Researcher: A tyrosine on a strand marks this site, with helices and acidic loop residues nearby. The target is glycine cleavage system protein H from a Gammaproteobacteria bacterium: MPDRHSWLPSDRVYDSESYLWVKSEPDTEYLQVGIGSPAVESLGELAYLTLAEPGSQVVRGQSVGSMEAAKMTGDIVSPVSGTIVNRNESALENPRMVSTDPYGAGWLLAIEPLSWTTESSQLHDSDSLFELLPVDLRGQHNDA

The starting nanobody, numbered sequentially along its chain, is: EVQLVESGGGLVQAGGSLRLSCVASGIILRHSTMAWYRQPPGNERDWVATILGGMYSYADSVKGRFTVSRDNAKNTLYLQMNSLEPEDTATYYCWDEDSKIWGQGTLVTVSS

Predicted starting complex, target first:
Amino acid sequence: MPDRHSWLPSDRVYDSESYLWVKSEPDTEYLQVGIGSPAVESLGELAYLTLAEPGSQVVRGQSVGSMEAAKMTGDIVSPVSGTIVNRNESALENPRMVSTDPYGAGWLLAIEPLSWTTESSQLHDSDSLFELLPVDLRGQHNDA
Amino acid sequence: EVQLVESGGGLVQAGGSLRLSCVASGIILRHSTMAWYRQPPGNERDWVATILGGMYSYADSVKGRFTVSRDNAKNTLYLQMNSLEPEDTATYYCWDEDSKIWGQGTLVTVSS
């Protein structure tokens, strides 16, 4: 039985309003940002992706891009404040990779955070996010 | 108990704008799939727009004219309707997919 941790990995945290993930590494100042599986399932396969340029300063809650997909359109709303230091140019050229590997090669942005200590308290681990999802998304991934 | 209360309907001339509100109680809107539907006189309810997380979709007949949004602090769902046409005349309902609850509706009449 697939573990829901493969659907919502435990090595990162999540924004409950956008289903974006944020992965912090202890030895770096950067945060990687991408979309989680609940958003991938809701959108369907991505056809178009836009992302803000490296060097942009952003605040938590600011739109930093968009996704157009078969079922829905999504705004990419930054879950953290800081400076965009990199973006996934491969994903811009092939948005499908965001849909097929959202936790790996399908990452979106790298951000040097401004207020991580404060803003990380607004994010959820995988178990907490799961309990906040709409019923129809959870029903496909209920584990014992 | 979940309750959804729509407001903001009224009479407007073609080309005009209205903003509908749906105030929710008994649920947290940002954690639910929410939608707007409309029922033209003598017809069935038609889907208008859906919002879930930062994601949204619109019926083709309203794309570019209507915008769904929400204010999480007020637990309120909005539908901004611009460039209204007589064919937009309907009772508008908000819908919570999780609880399967409708609001009571707000009437929009667009005159030519």
């Amino acid at each position: 039985m697939p573990d829901r941790h493969s659907w919502l990995p435990s090595d990162r945290v999540y924004d409950s309003e956008s289903y974006l993930w944020v992965k912090s590494e202890p030895d770096t100042e950067y945060l990687q940002v991408g979309i989680g599986s609940p958003a991938v399932e809701s959108l369907g396969e991505l056809a178009y992706l836009t992302l803000a340029e490296p060097g942009s300063q952003v605040v938590r809650g600011q739109s930093v891009g968009s996704m157009e997909a078969a079922k829905m359109t999504g705004d990419i709303v930054s879950p953290v404040s800081g400076t965009i230091v990199n973006r996934n140019e491969s994903a811009l050229e092939n948005p499908r990779m965001v849909s097929t590997d959202p936790y790996g090669a399908g990452w979106l942005l790298a951000i040097e955070p401004l207020s991580w200590t404060t803003e990380s308290s607004q994010l959820h681990d995988s178990d907490s996010l799961f309990e906040l999802l709409p019923v129809d998304l959870r029903g496909q991934h209920n584990d014992a | 108990e979940v309750q959804l209360v729509e407001s903001g309907g009224g009479l407007v001339q073609a080309g005009g704008s209205l903003r509908l509100s749906c105030v929710a109680s008994g649920i947290i809107l940002r954690h639910s799939t929410m939608a707007w539907y409309r029922q033209p006189p003598g017809n069935e309810r038609d889907w208008v727009a859906t919002i879930l997380g930062g994601m949204y979709s619109y019926a083709d007949s309203v794309k570019g004219r209507f915008t769904v949004s929400r204010d999480n602090a007020k637990n309120t769902l909005y539908l901004q309707m611009n460039s209204l046409e007589p064919e937009d005349t309907a009772t508008y309902y908000c819908w919570d997919e999780d609880s399967k609850i409708w609001g009571q509706g707000t009437l929009v009449t667009v005159s030519s």

How do they meet?

Modeller: All structures and binding effects here are computed, not measured. The binder's CDR2 lies along the target's strand at T73 to D75, with binder M55 nestled among target Y19, A39, S42, L43, M72 and G74. CDR1 reaches target E17 and L132, and CDR3 meets P134 and V135.

Researcher: Does T50->M, in CDR2, make the binder stick better?

Modeller: No, predicted binding gets worse. Threonine and methionine both only graze target M72, so the contacts don't explain the loss.

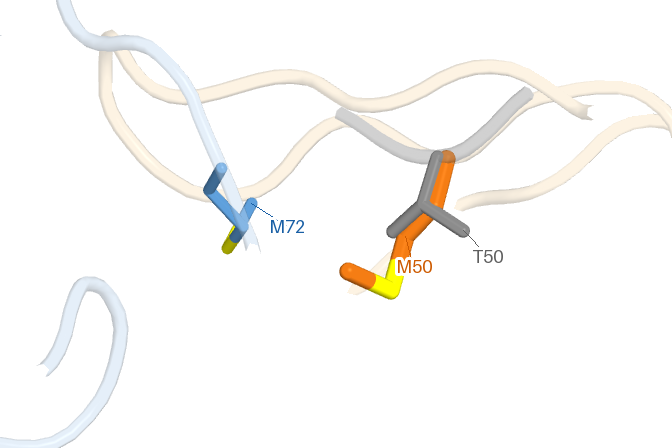
T50->M beside target M72, with the old side chain gray, the new one orange and target residues blue. These views use one predicted model apiece and draw its polar contacts as dashes; the text counts only contacts that most of the models share.

Researcher: Would you keep Y56->K, also in CDR2, or drop it?

Modeller: Drop it; predicted binding suffers badly. The tyrosine pairs its backbone with target T73, packs against T73 and D75, and hydrogen-bonds to D75. Lysine might seem to suit that aspartate, but no reliable pose emerges, perhaps because a flexible chain cannot replace a flat ring.

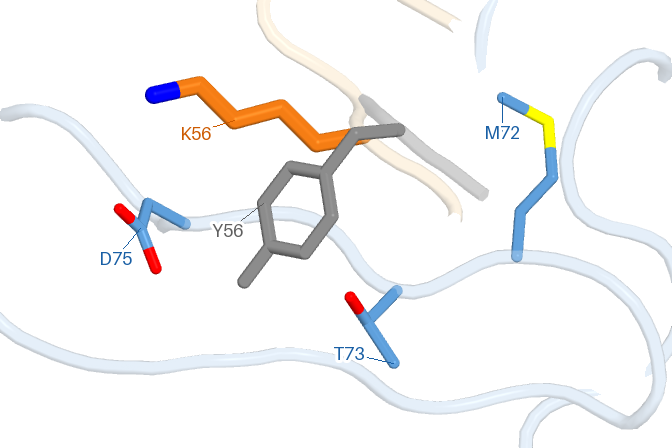
Y56->K near target M72, T73 and D75.

Researcher: Is the binder worse than the running best after L52->I + Y56->S + S57->W + D98->L?

Modeller: Yes, far worse in prediction, with no convincing placement. The trial disturbs L52 against target Y19 and P134, the ring at 56, S57 against target M72, and D98's hydrogen bond to the target's V135 backbone. No single substitution can be blamed.

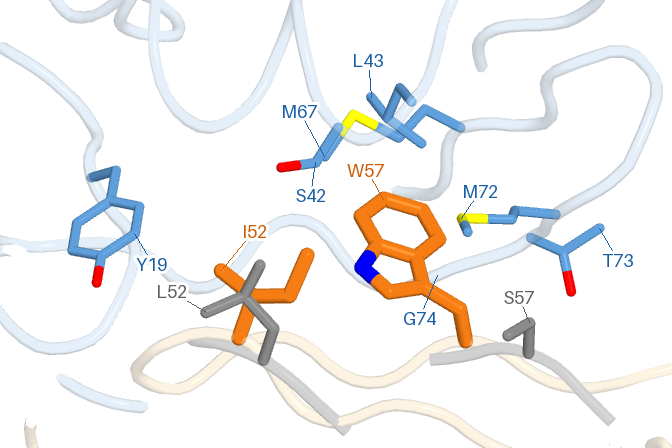
S57->W and L52->I near target Y19, M72 and T73.

Researcher: Does R30->K + H31->L + T33->I + Y56->E raise, lower or preserve binding?

Modeller: It lowers predicted binding sharply, leaving the pose uncertain. In CDR1, R30 forms a salt bridge with target E17, H31 rests on L132, and T33 skims P134 and D136. Glutamate at 56 could repel target D75, though the effects cannot be separated.

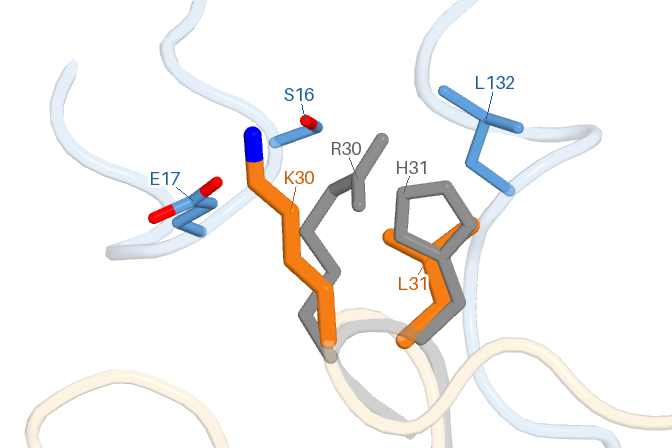
H31->L and R30->K near target E17 and L132, laid onto the earlier design's pose.

Researcher: Is G53->R, in CDR2, an upgrade?

Modeller: No, it's a large predicted downgrade. The glycine sits just within reach of target E17 and Y19, and the variant has no trustworthy pose. Arginine is probably too bulky here, despite the nearby acid.

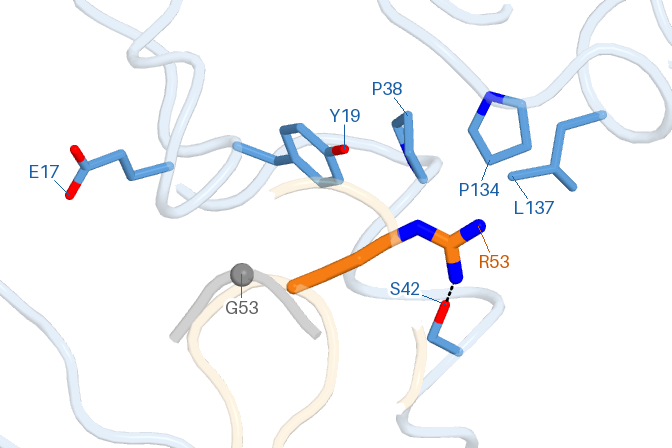
G53->R near target E17, Y19 and P134.

Researcher: Claim: the R30->D variant and the running best bind about equally. True or false?

Modeller: False; the variant is predicted to bind worse. The salt bridge to target E17 gives way to two neighbouring negative charges, which likely repel.

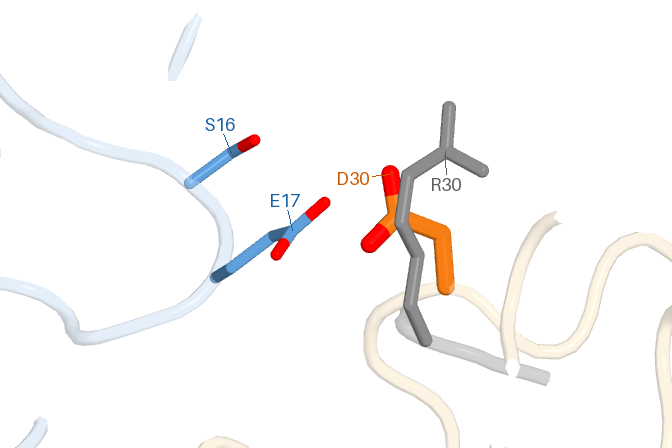
R30->D beside target S16 and E17.

Researcher: Does T33->L + G54->N + Y56->M + D98->M improve binding?

Modeller: No, it weakens predicted binding greatly, and no dependable pose remains. Binder G54 makes backbone hydrogen bonds with target E17 and D75. Changing it alongside the peripheral T33, the ring at 56 and the hydrogen-bonding D98 leaves the cause unresolved.

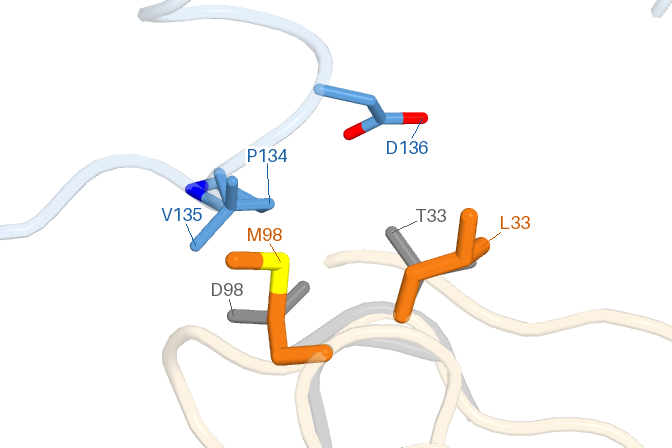
D98->M and T33->L near target P134, V135 and D136, laid onto the earlier design's pose.

Researcher: Keep or drop S32->R + G53->N + Y56->G + D98->Y?

Modeller: Drop it; modelled binding falls steeply, without a credible pose. Larger side chains replace S32, which brushes target P134, as well as G53 and D98, while position 56 loses its side chain. Crowding and lost packing are both plausible.

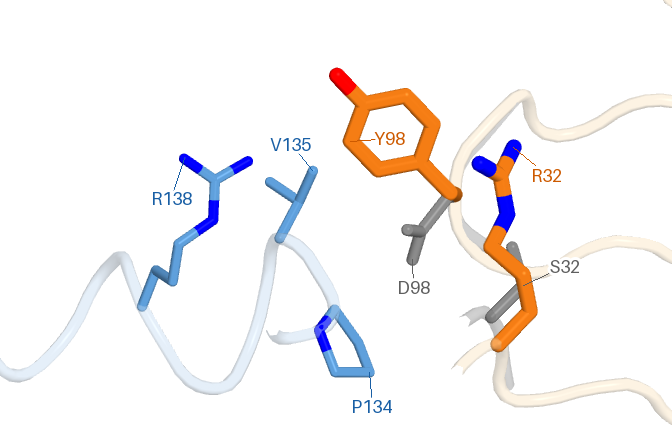
D98->Y and S32->R near target P134, V135 and R138, laid onto the earlier design's pose.

Researcher: Does Y56->P leave a worse binder than the running best?

Modeller: Yes, it is predicted to bind much worse, and its placement is unclear. Proline lacks both the aromatic ring and a backbone NH, so it probably disrupts the pairing with target T73 as well as the packing.

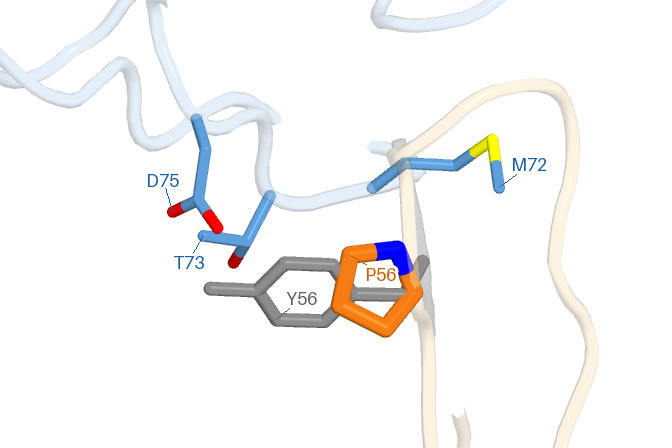
Y56->P near target M72, T73 and D75, laid onto the earlier design's pose.

Researcher: Indicate whether G53->A raises, lowers or preserves binding.

Modeller: It raises predicted binding and becomes the running best. Alanine packs against target Y19, which glycine hardly reaches, suggesting a gap that fits a methyl group but not arginine. Binder D98 also no longer sits close to the like-charged target D136.

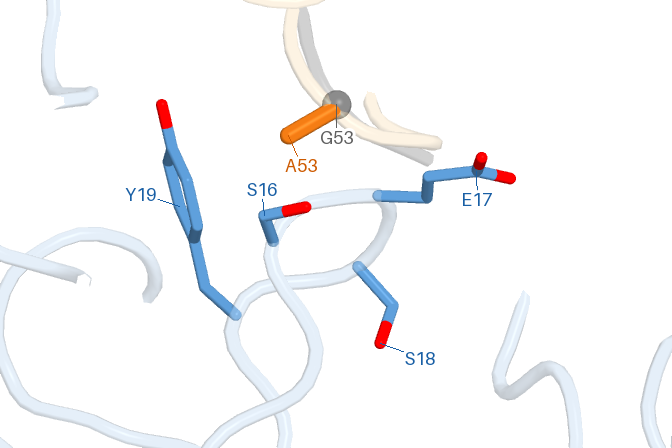
G53->A beside target E17, S18 and Y19.

Researcher: Is Y56->H an upgrade over that running best?

Modeller: No, it's a predicted downgrade. Histidine keeps the backbone pairing and packing with target T73 but loses the hydrogen bond to D75, and binder D98 is again near target D136. The smaller ring seems an incomplete replacement.

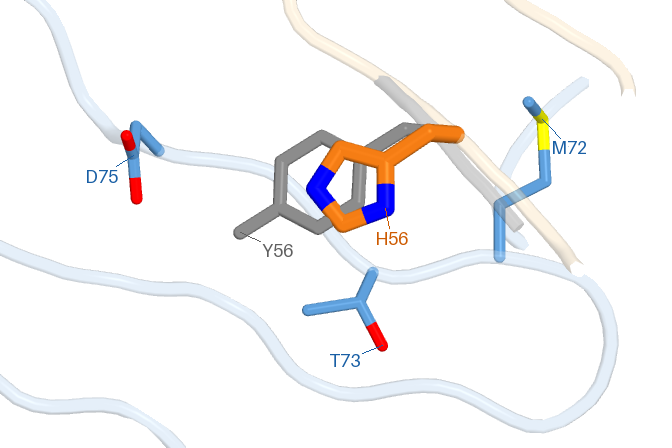
Y56->H near target M72, T73 and D75.

Researcher: Claim: the G54->T variant and the running best bind about equally. True or false?

Modeller: False; the variant is expected to bind better, so T54 joins A53. Threonine retains the backbone pairing with target D75, adds a hydrogen bond to that residue's backbone, and packs against S18, D75 and V77. Binder M55 also gains contact with target G74. A compact polar side chain appears to fill unused space.

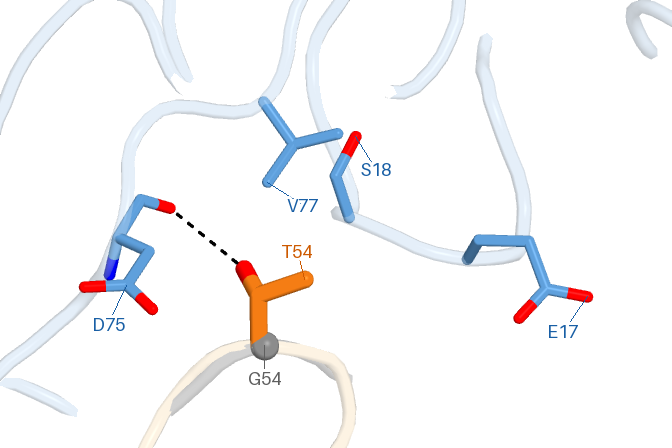
G54->T among target S18, D75 and V77.

Researcher: Does R30->M + H31->Y + S32->H + Y56->W tighten binding?

Modeller: Yes, predicted binding improves, and all four carry forward. M30 trades the salt bridge for packing on target E17, Y31 still rests on L132, and H32 only grazes P134. W56 keeps the backbone pairing with target T73 and spreads across T73, G74 and D75, without tyrosine's hydrogen bond to D75. Binder D98 stops packing on target V135. The broader ring may help, but no substitution can take sole credit.

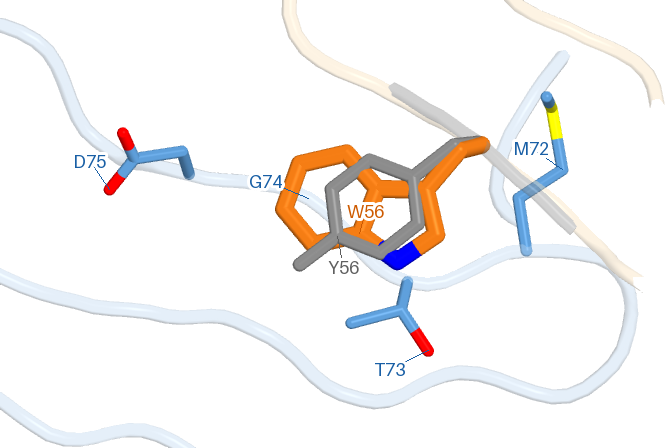
Y56->W near target T73, G74 and D75.

Researcher: Would you keep or drop Y31->H?

Modeller: Either way; predicted binding hardly shifts, so Y31 stays. Both rings pack against target L132, suggesting that tyrosine here is not what drives the previous gain.

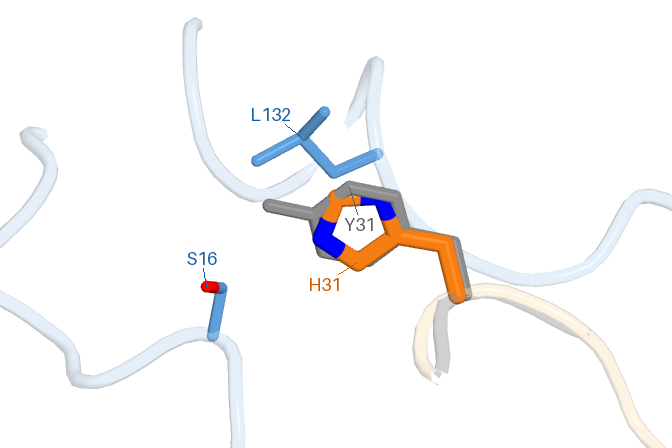
Y31->H near target S16 and L132.

Researcher: Is the binder worse than the running best after S57->M?

Modeller: No, it is predicted to bind about the same, and S57 stays. Both side chains lie against target M72, and the extra length finds no new partner.

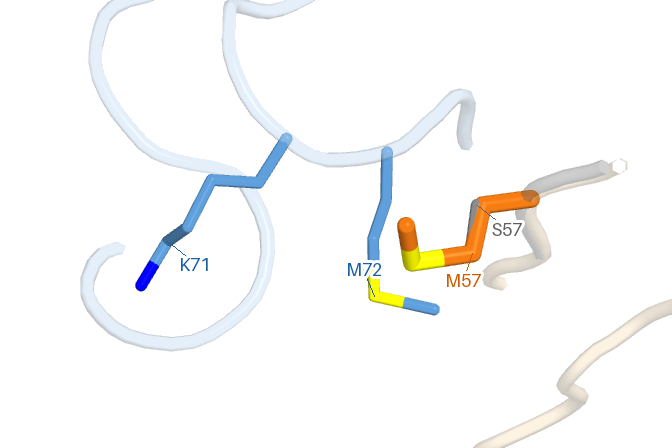
S57->M beside target K71 and M72.

Researcher: Which design is best overall?

Modeller: The one carrying R30->M + H31->Y + S32->H + G53->A + G54->T + Y56->W. It is predicted to bind far better than the start, with a confidently modelled interface: EVQLVESGGGLVQAGGSLRLSCVASGIILMYHTMAWYRQPPGNERDWVATILATMWSYADSVKGRFTVSRDNAKNTLYLQMNSLEPEDTATYYCWDEDSKIWGQGTLVTVSS

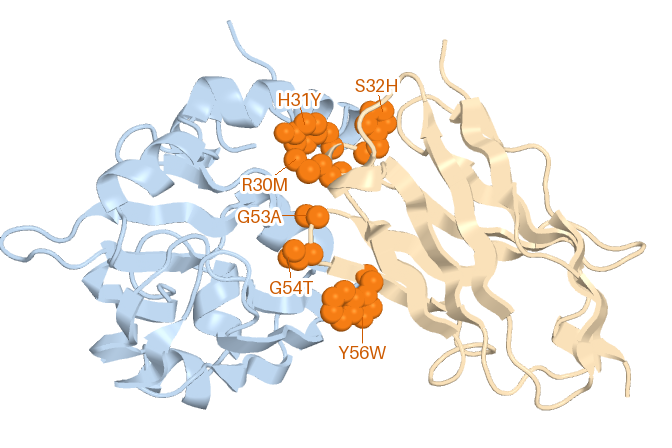
The final complex, with the target pale blue, the binder pale orange and side chains that differ from the start as orange spheres.

Researcher: What does this target want from a binder?

Modeller: The predictions favor a closely fitting CDR2 whose backbone pairs with target T73 and D75. That means alanine at 53 against target S18 and Y19, threonine at 54 by D75 and V77, and a large aromatic, tyrosine or tryptophan, at 56. Binder L52 and M55 supply hydrophobic packing around target Y19, and D98 bonds to the target's V135 backbone, though none of these is tested alone. Position 31 accepts histidine or tyrosine, 57 accepts serine or methionine, and 30 can do without its salt bridge in the final combination. The predictions disfavor an acid at 30 facing target E17, methionine at 50, bulk at 53, and lysine, proline or histidine at 56.